# Side-chain substitutions in a minibinder against pyridoxal reductase PLR1

The binding site on PLR1, a chloroplastic pyridoxal reductase from Arabidopsis thaliana, poses a problem of mixed chemistry. It is built mostly from loops, where aromatic and aliphatic side chains lie among amides, hydroxyls and exposed backbone. A binder must cover the nonpolar surface without leaving buried polar groups short of hydrogen-bond partners.

Target sequence: CSNNTSNITTFKPLKLPLFWPWQKVKMGPLSVSPMGFGTWAWGNQLLWGYQTSMDDQLQQAFELALENGINLFDTADSYGTGRLNGQSERLLGKFIKESQGLKGKQNEVVVATKFAAYPWRLTSGQFVNACRASLDRLQIDQLGIGQLHWSTASYAPLQELVLWDGLVQMYEKGLVRAVGVSNYGPQQLVKIHDYLKTRGVPLCSAQVQFSLLSMGKEQLEIKSICDELGIRLISYSPLGLGMLTGKYSSSKLPTGPRSLLFRQILPGLEPLLLALSEIAKKRGKTMPQVAINWCICKGTVPIPGIKSVRHVEDNLGALGWKLTNDEQLQLEYAAKESPKSMIQNIFQTR

Starting minibinder, 93 residues: MKIRVEIRVESDDPEVLRYIALLIKWLVEEISKKYGVKVEVEIEERDGELRIRVEIEGDNPEALEKALEELLFRIMYFALELGAEVEIRIERE

This is the structural model for those sequences.
Amino acid sequence: CSNNTSNITTFKPLKLPLFWPWQKVKMGPLSVSPMGFGTWAWGNQLLWGYQTSMDDQLQQAFELALENGINLFDTADSYGTGRLNGQSERLLGKFIKESQGLKGKQNEVVVATKFAAYPWRLTSGQFVNACRASLDRLQIDQLGIGQLHWSTASYAPLQELVLWDGLVQMYEKGLVRAVGVSNYGPQQLVKIHDYLKTRGVPLCSAQVQFSLLSMGKEQLEIKSICDELGIRLISYSPLGLGMLTGKYSSSKLPTGPRSLLFRQILPGLEPLLLALSEIAKKRGKTMPQVAINWCICKGTVPIPGIKSVRHVEDNLGALGWKLTNDEQLQLEYAAKESPKSMIQNIFQTR
Amino acid sequence: MKIRVEIRVESDDPEVLRYIALLIKWLVEEISKKYGVKVEVEIEERDGELRIRVEIEGDNPEALEKALEELLFRIMYFALELGAEVEIRIERE
Repeated sequence: CSNNTSNITTFKPLKLPLFWPWQKVKMGPLSVSPMGFGTWAWGNQLLWGYQTSMDDQLQQAFELALENGINLFDTADSYGTGRLNGQSERLLGKFIKESQGLKGKQNEVVVATKFAAYPWRLTSGQFVNACRASLDRLQIDQLGIGQLHWSTASYAPLQELVLWDGLVQMYEKGLVRAVGVSNYGPQQLVKIHDYLKTRGVPLCSAQVQFSLLSMGKEQLEIKSICDELGIRLISYSPLGLGMLTGKYSSSKLPTGPRSLLFRQILPGLEPLLLALSEIAKKRGKTMPQVAINWCICKGTVPIPGIKSVRHVEDNLGALGWKLTNDEQLQLEYAAKESPKSMIQNIFQTR
Repeated sequence: MKIRVEIRVESDDPEVLRYIALLIKWLVEEISKKYGVKVEVEIEERDGELRIRVEIEGDNPEALEKALEELLFRIMYFALELGAEVEIRIERE
């Protein structure tokens, strides 16, 4: 459509930064924006409808995030479906390299990627090579955060020790500035923290599904452990794959595979969705902005996805303000009254 | 009561397909135990594709429905997390 392409040239934002520099959060040696962005949609044709014709808009969305002080971008070596395996990392690397605002400052972007715990990654050297492959796709010399994508404790505990050694080697070789994990439950999180500590490697981040739809006893225990050990929690799926946006209902489901989950969970969410809507209206915000702001208020760093310029514009509105304690309690009460919650990732351990 | 499902998973990496097949076999047993339903699975691998035929049988319609939905969502989710493409078709009798 010609109108869409002609509108990418310029507009002049007149506003001050959405958040002050002192509102950045510590993640080991890193200082990151209070919200980051996830790139799971980049190369995901089935769930998110990716087509290569969208790359220019994704690049503009990336630049918009940078212009507003976002420096954390999360990807993974497995992102991209089918022939597009690895495409998420390739696109992020391209956008970083081509960014005019980052000339001479590319290392100020904190790239977080994840290395899949595939069963054929059986030596620490193979895991280090996965990191080198990610660096090649990203066209950078060093990651901000290298993350083990999930624990193998429940099905291959001996492999896990090898992968932990791989993380140690990545850190010691300077391939990553910081080390993290994803989908680790409370017990396994303590174990890897202690293992890395004895080897002089701080565990800087833990990434789990955390949202108003995923804040049960186990997720809260993970948060508590992170607070005690100085680990920053990164919240993925802060909008519950779109369930917390207000766009859908029991009678208005998304097309495609998400409808399976939404049909099961949405019918019980009306009290939570009403609470989100009431607070959003009262604050002059959108429901996604309220849900993301809640994650920030809990001391986590949410990473909503980048799908379009408009999506990023809306998500950036989650910054620069805070829910009151009463508003947070209202949302949490409504969430606890829900009969259903998000299904946890199959890989999350105890 | 029986429900039949056909799932197709595609990946350029045959090792990813084999890993997904193993995860599906594990998941089927977990779903069967969790919901008290009988689940049978038939998996064929051919040239970048898995064809998965699942048959779920049980006496409790509500348990059957929940088992089906959780099974399909989990297969879709981890296959996409691993970079595979997924197509799901449900055939009820």

All structures and outcomes here come from computation, with none measured in an assay. In the starting model, binder helix 2 supplies most of the interface, helped by helix 1, strand 4 and nearby loops. Each trial makes substitutions in the parent, the best binder so far, and is compared with it.

## Trial 1: L80N+G83L

The predicted effect of L80N+G83L on affinity is strongly detrimental. In the parent, L80 on helix 2 rests against target L46 and L47, and G83 in the following loop forms a backbone hydrogen bond with target G82. The variant cannot be placed reliably on the target, so its contacts are unknown. A polar amide may suit the leucine patch poorly, or leucine may crowd a turn that needs glycine. The parent is retained.

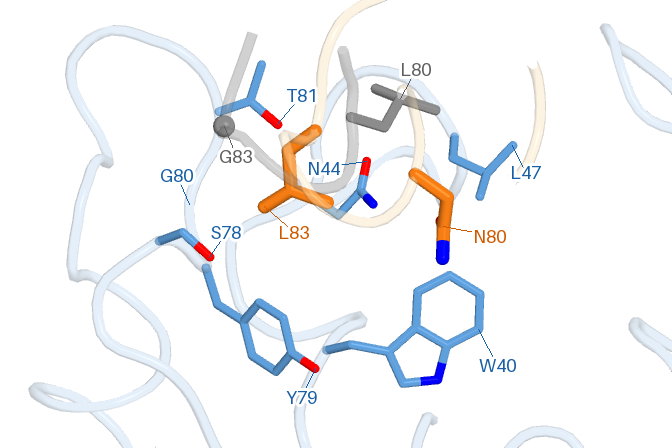
L80N+G83L, with old side chains in gray, new ones in orange and target residues, including W40, L47 and T81, in blue. Only one of the repeated predictions is pictured each time, with dashes for its possible hydrogen bonds; the description keeps to bonds found in a majority of the models.

## Trial 2: F78L+L80W

The sequence containing F78L+L80W is predicted to bind the target more tightly. On helix 2, binder L78 keeps the phenylalanine's contact with target I346 and adds F347, while binder W80 meets target W40 and L47 instead of L46 and L47. Elsewhere, binder E69 gains a salt bridge to target K340, binder F73 exchanges target L241 for M342 and I343, and binder G83 loses its backbone hydrogen bond. The helix may be seated better, although neither substitution can be credited alone. Both are carried forward.

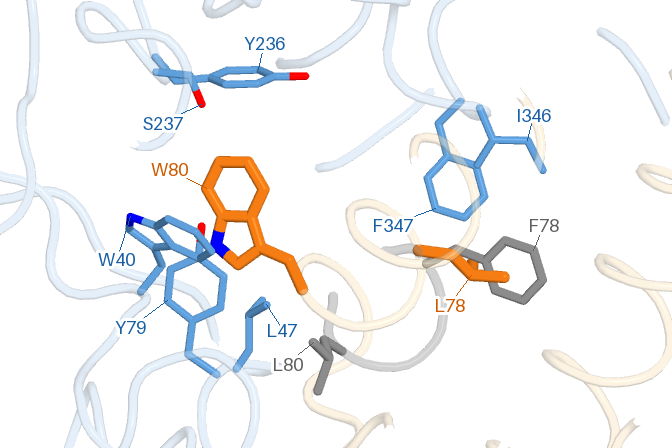
F78L+L80W beside target W40, L47, I346 and F347.

## Trial 3: L23I+W80L

Predicted affinity with L23I+W80L is essentially unaltered. On binder helix 1, isoleucine touches target F347 as leucine does. Binder L80 reaches target W40 and L47 as the tryptophan does, although binder M76 loses contact with target L260 and L261. The result suggests that the large indole is dispensable, unless the two substitutions offset each other. The parent keeps L23 and W80.

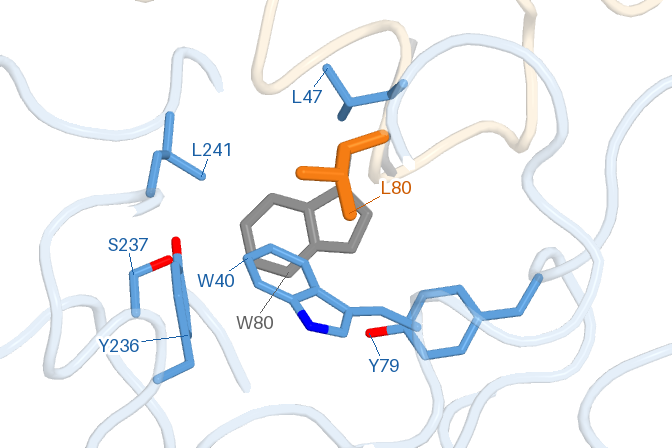
W80L beside target W40, L47 and L241.

## Trial 4: E70M

In the model, E70M placed in the parent appears favorable to binding. Both glutamate and methionine at this helix 2 position lie against target I343. Methionine probably suits it better because it offers a flexible nonpolar surface and avoids the cost of stripping water from a carboxylate. Binder D12 also gains a hydrogen bond to the backbone of target R83, and binder E69 settles against target Q264 and K340, while binder M76 loses target L260. M70 is carried forward.

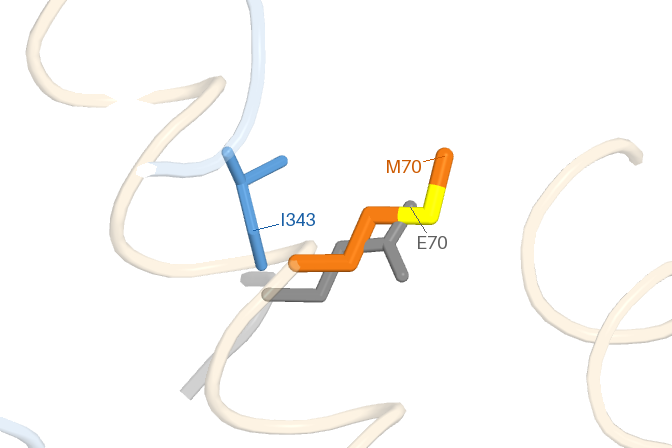
E70M beside target I343.

## Trial 5: M70E+W80L+L82F

M70E+W80L+L82F, within the binding helix, is predicted to disfavor binding strongly. In the parent, M70 covers target I343, binder W80 touches target W40, L47 and L241, and binder L82 sits against target Y118 and W150. No dependable model of the variant complex emerges. A rigid phenyl ring may fit poorly beside those aromatic residues, but its effect cannot be separated from the two reversions. The parent stands.

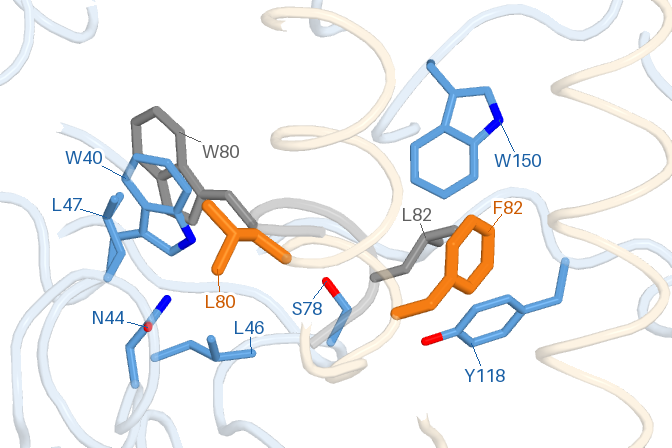
W80L+L82F among target W40, L47, Y118 and W150.

## Trial 6: M70E+L72M+W80L

Given M70E+L72M+W80L, the binder is expected to bind the target worse. On helix 2, binder L72 spans target L260 and L261, whereas methionine reaches only L260. Binder L80 trades target L241 for W48, and binder E70 returns a charge to target I343. Either that charge or the reduced coverage of the target leucines could explain the decline. None of the substitutions is kept.

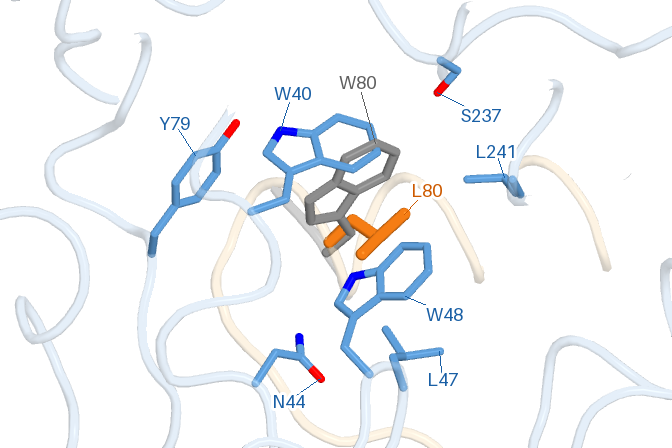
W80L with target W40, L47, W48 and L241.

## Trial 7: M70E+W80L+E81Q

The computed effect of M70E+W80L+E81Q on affinity is detrimental. Binder E81 on helix 2 forms hydrogen bonds with target H149, N183 and N345. Glutamine keeps the N345 bond and a backbone-mediated bond to target S78, but loses those to H149 and N183, suggesting that this polar cluster prefers a carboxylate. Binder L80 also lacks the contact with target W40, and E70 again adjoins target I343, so the cause may be shared. The parent is unchanged.

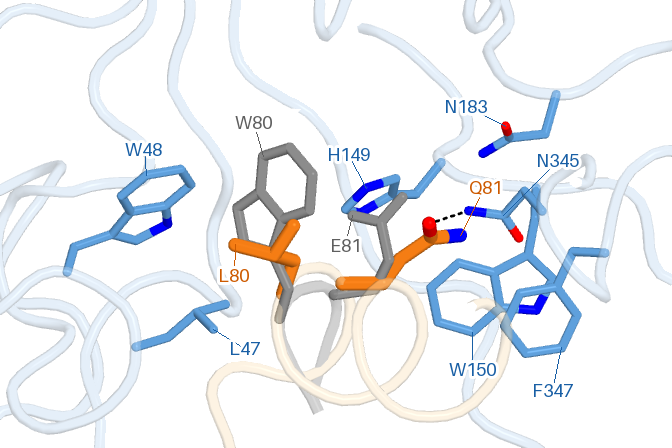
W80L+E81Q near target L47, W48, H149, N183 and N345.

## Trial 8: M70E+F73W+W80L

The sequence containing M70E+F73W+W80L is predicted to bind more loosely. Binder F73 on helix 2 lies among target L261, I265, M342 and I343. Tryptophan keeps these neighbors and adds L241 and M243, but binder E65 and E69 lose contact with target Q264. Binder L80 retains target W40 and L47. The larger ring may displace the helix, or simply fail to compensate for the loss of M70. The parent is retained.

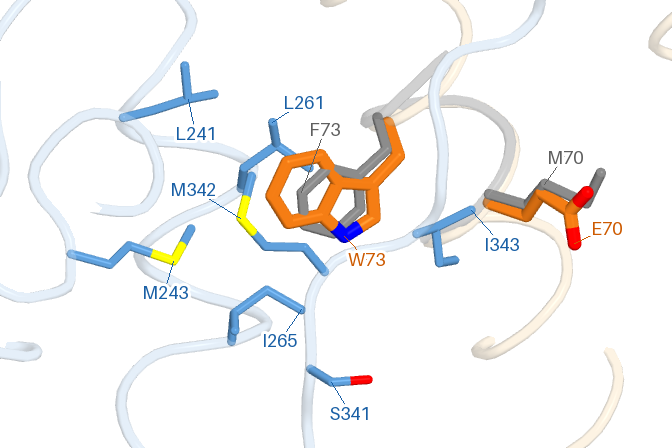
M70E+F73W near target L241, M243, L261 and I343.

## Trial 9: W80L

Predicted affinity with W80L alone is improved. Leucine keeps target W40 and L47 and exchanges L241 for W48. Binder V86 gains target L47, while binder W26 loses target S154. The smaller side chain may let the binder settle closer to this target loop.

L80 is carried forward. Its benefit here suggests that the declines in trials 5 to 8 arise from the accompanying substitutions, and that F78L may account for the gain in trial 2.

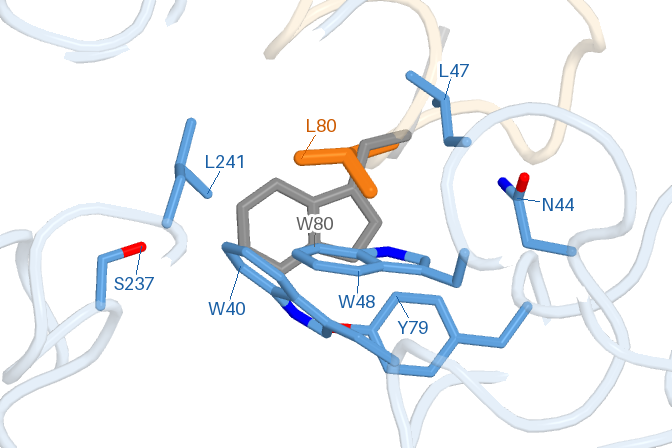
W80L near target W40, N44, L47 and W48.

## Trial 10: M70E+Y77W

Placed in the new parent, M70E+Y77W appears unfavorable to modelled binding. Binder Y77 on helix 2 is surrounded by target W40, Q209, Y236, L241, M342 and N345, and forms hydrogen bonds with Q209 and S237. Tryptophan gains a bond to the backbone of target I343, but gives up the original bonds and the contacts with W40, L241 and M342. The pocket seems better shaped for tyrosine, although M70E may also contribute. The parent stands.

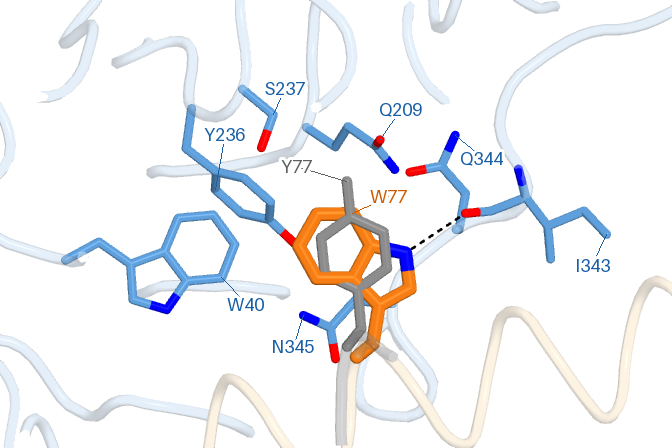
Y77W among target W40, Q209, Y236, S237 and I343.

## Trial 11: M70E+Y77F

Within the binding region, M70E+Y77F is predicted to disfavor binding. Lacking the hydroxyl, binder F77 forms no hydrogen bonds with target Q209 or S237, and it touches only Q209, M342 and N345. The hydroxyl may both satisfy polar partners and position the ring, but M70E again confounds the comparison. Neither substitution is kept.

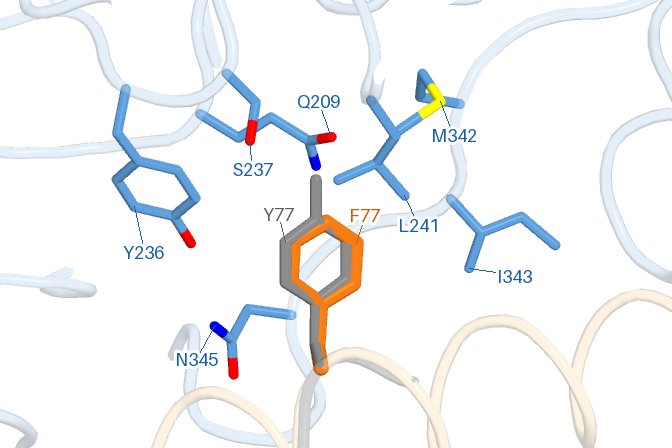
Y77F among target Q209, S237, M342 and N345.

## Trial 12: M70E+R89E

If the binder is given M70E+R89E, it is expected to bind worse. Position 89 on binder strand 4 makes no persistent target contact as either residue, while E70 remains against target I343. Together with trial 4, this points to the loss of methionine as the likely cause, although a long-range effect of the charge reversal is possible. The parent is unchanged.

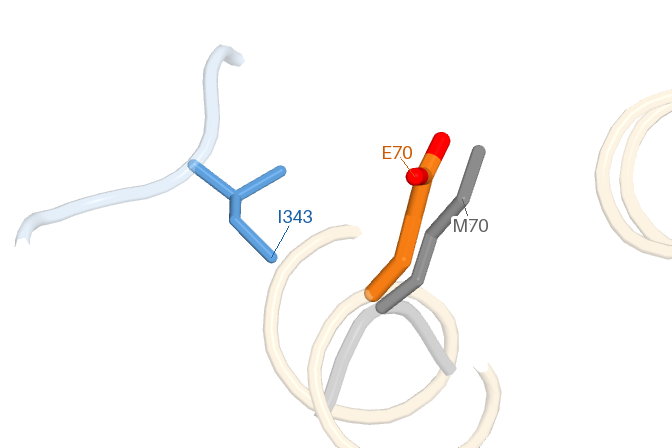
M70E beside target I343.

## Trial 13: E15R+Y19F+E85D

The predicted effect of E15R+Y19F+E85D on affinity is beneficial. On binder helix 1, R15 lies against target W120 as glutamate does, and might add a cation–π interaction. Binder F19 gives up the tyrosine's hydrogen bonds to target W150 and Y155 and its contact with Y118, and nestles among P119, W150, Y155 and F347.

On strand 4, binder D85 keeps hydrogen bonds to target T81 and the L46 backbone but loses Q45. Binder W26 regains target S154. A better fit to the aromatic patch is plausible, but no single substitution is isolated. All three are carried forward.

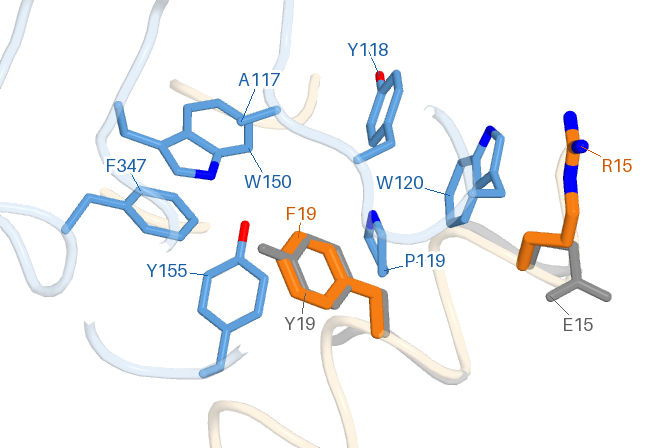
E15R+Y19F near target P119, W120, W150, Y155 and F347.

## Trial 14: R15L+D85F

The sequence containing R15L+D85F is predicted to bind more loosely. Binder L15 still touches target W120 but carries no charge. Binder F85 touches only target L46 and loses the aspartate's hydrogen bonds. Binder F19 gains target Y118, but binder D12, L78 and L80 lose target R83, F347 and W40, respectively. Added hydrophobicity apparently does not repay the lost polar interactions, and the parent is retained.

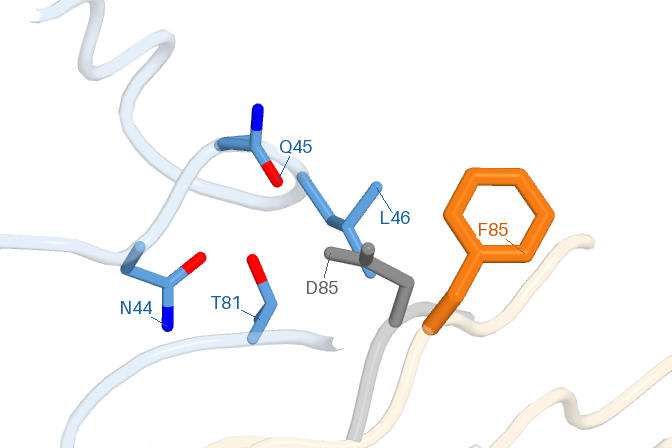
D85F beside target N44, Q45, L46 and T81.

## Final design: E15R+Y19F+E70M+F78L+E85D

The best design comes from trial 13. It is predicted to bind far better than the starting design, and its interface is modelled with confidence.

Final sequence: MKIRVEIRVESDDPRVLRFIALLIKWLVEEISKKYGVKVEVEIEERDGELRIRVEIEGDNPEALEKALEMLLFRIMYLALELGADVEIRIERE

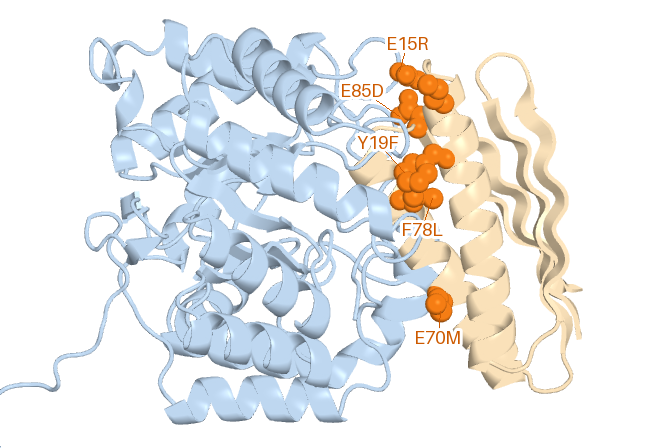
The final complex, with the target in pale blue, the binder in pale orange and the side chains that differ from the start as orange spheres.

## What the predictions favor

The predictions favor a binder helix 2 that sets nonpolar side chains around a polar center. The clearest preferences, each isolated by a single substitution, are methionine over glutamate at position 70, against target I343, and leucine over tryptophan at 80, against target W40, L47 and W48. Binder L72, F73, L78 and L82 extend the nonpolar face, while Y77 and E81 supply hydrogen bonds. Support for keeping positions 72, 73, 77, 81 and 82 is less direct, because every replacement there comes with M70E.

At the flanks, the favored combination places binder R15 and F19 on the target's aromatic patch and binder D85 beside target L46 and T81. The combinations to avoid most are L80N+G83L and M70E+W80L+L82F. The predictions also discourage a carboxylate at binder position 70 and the exchange of R15 and D85 together for hydrophobic residues.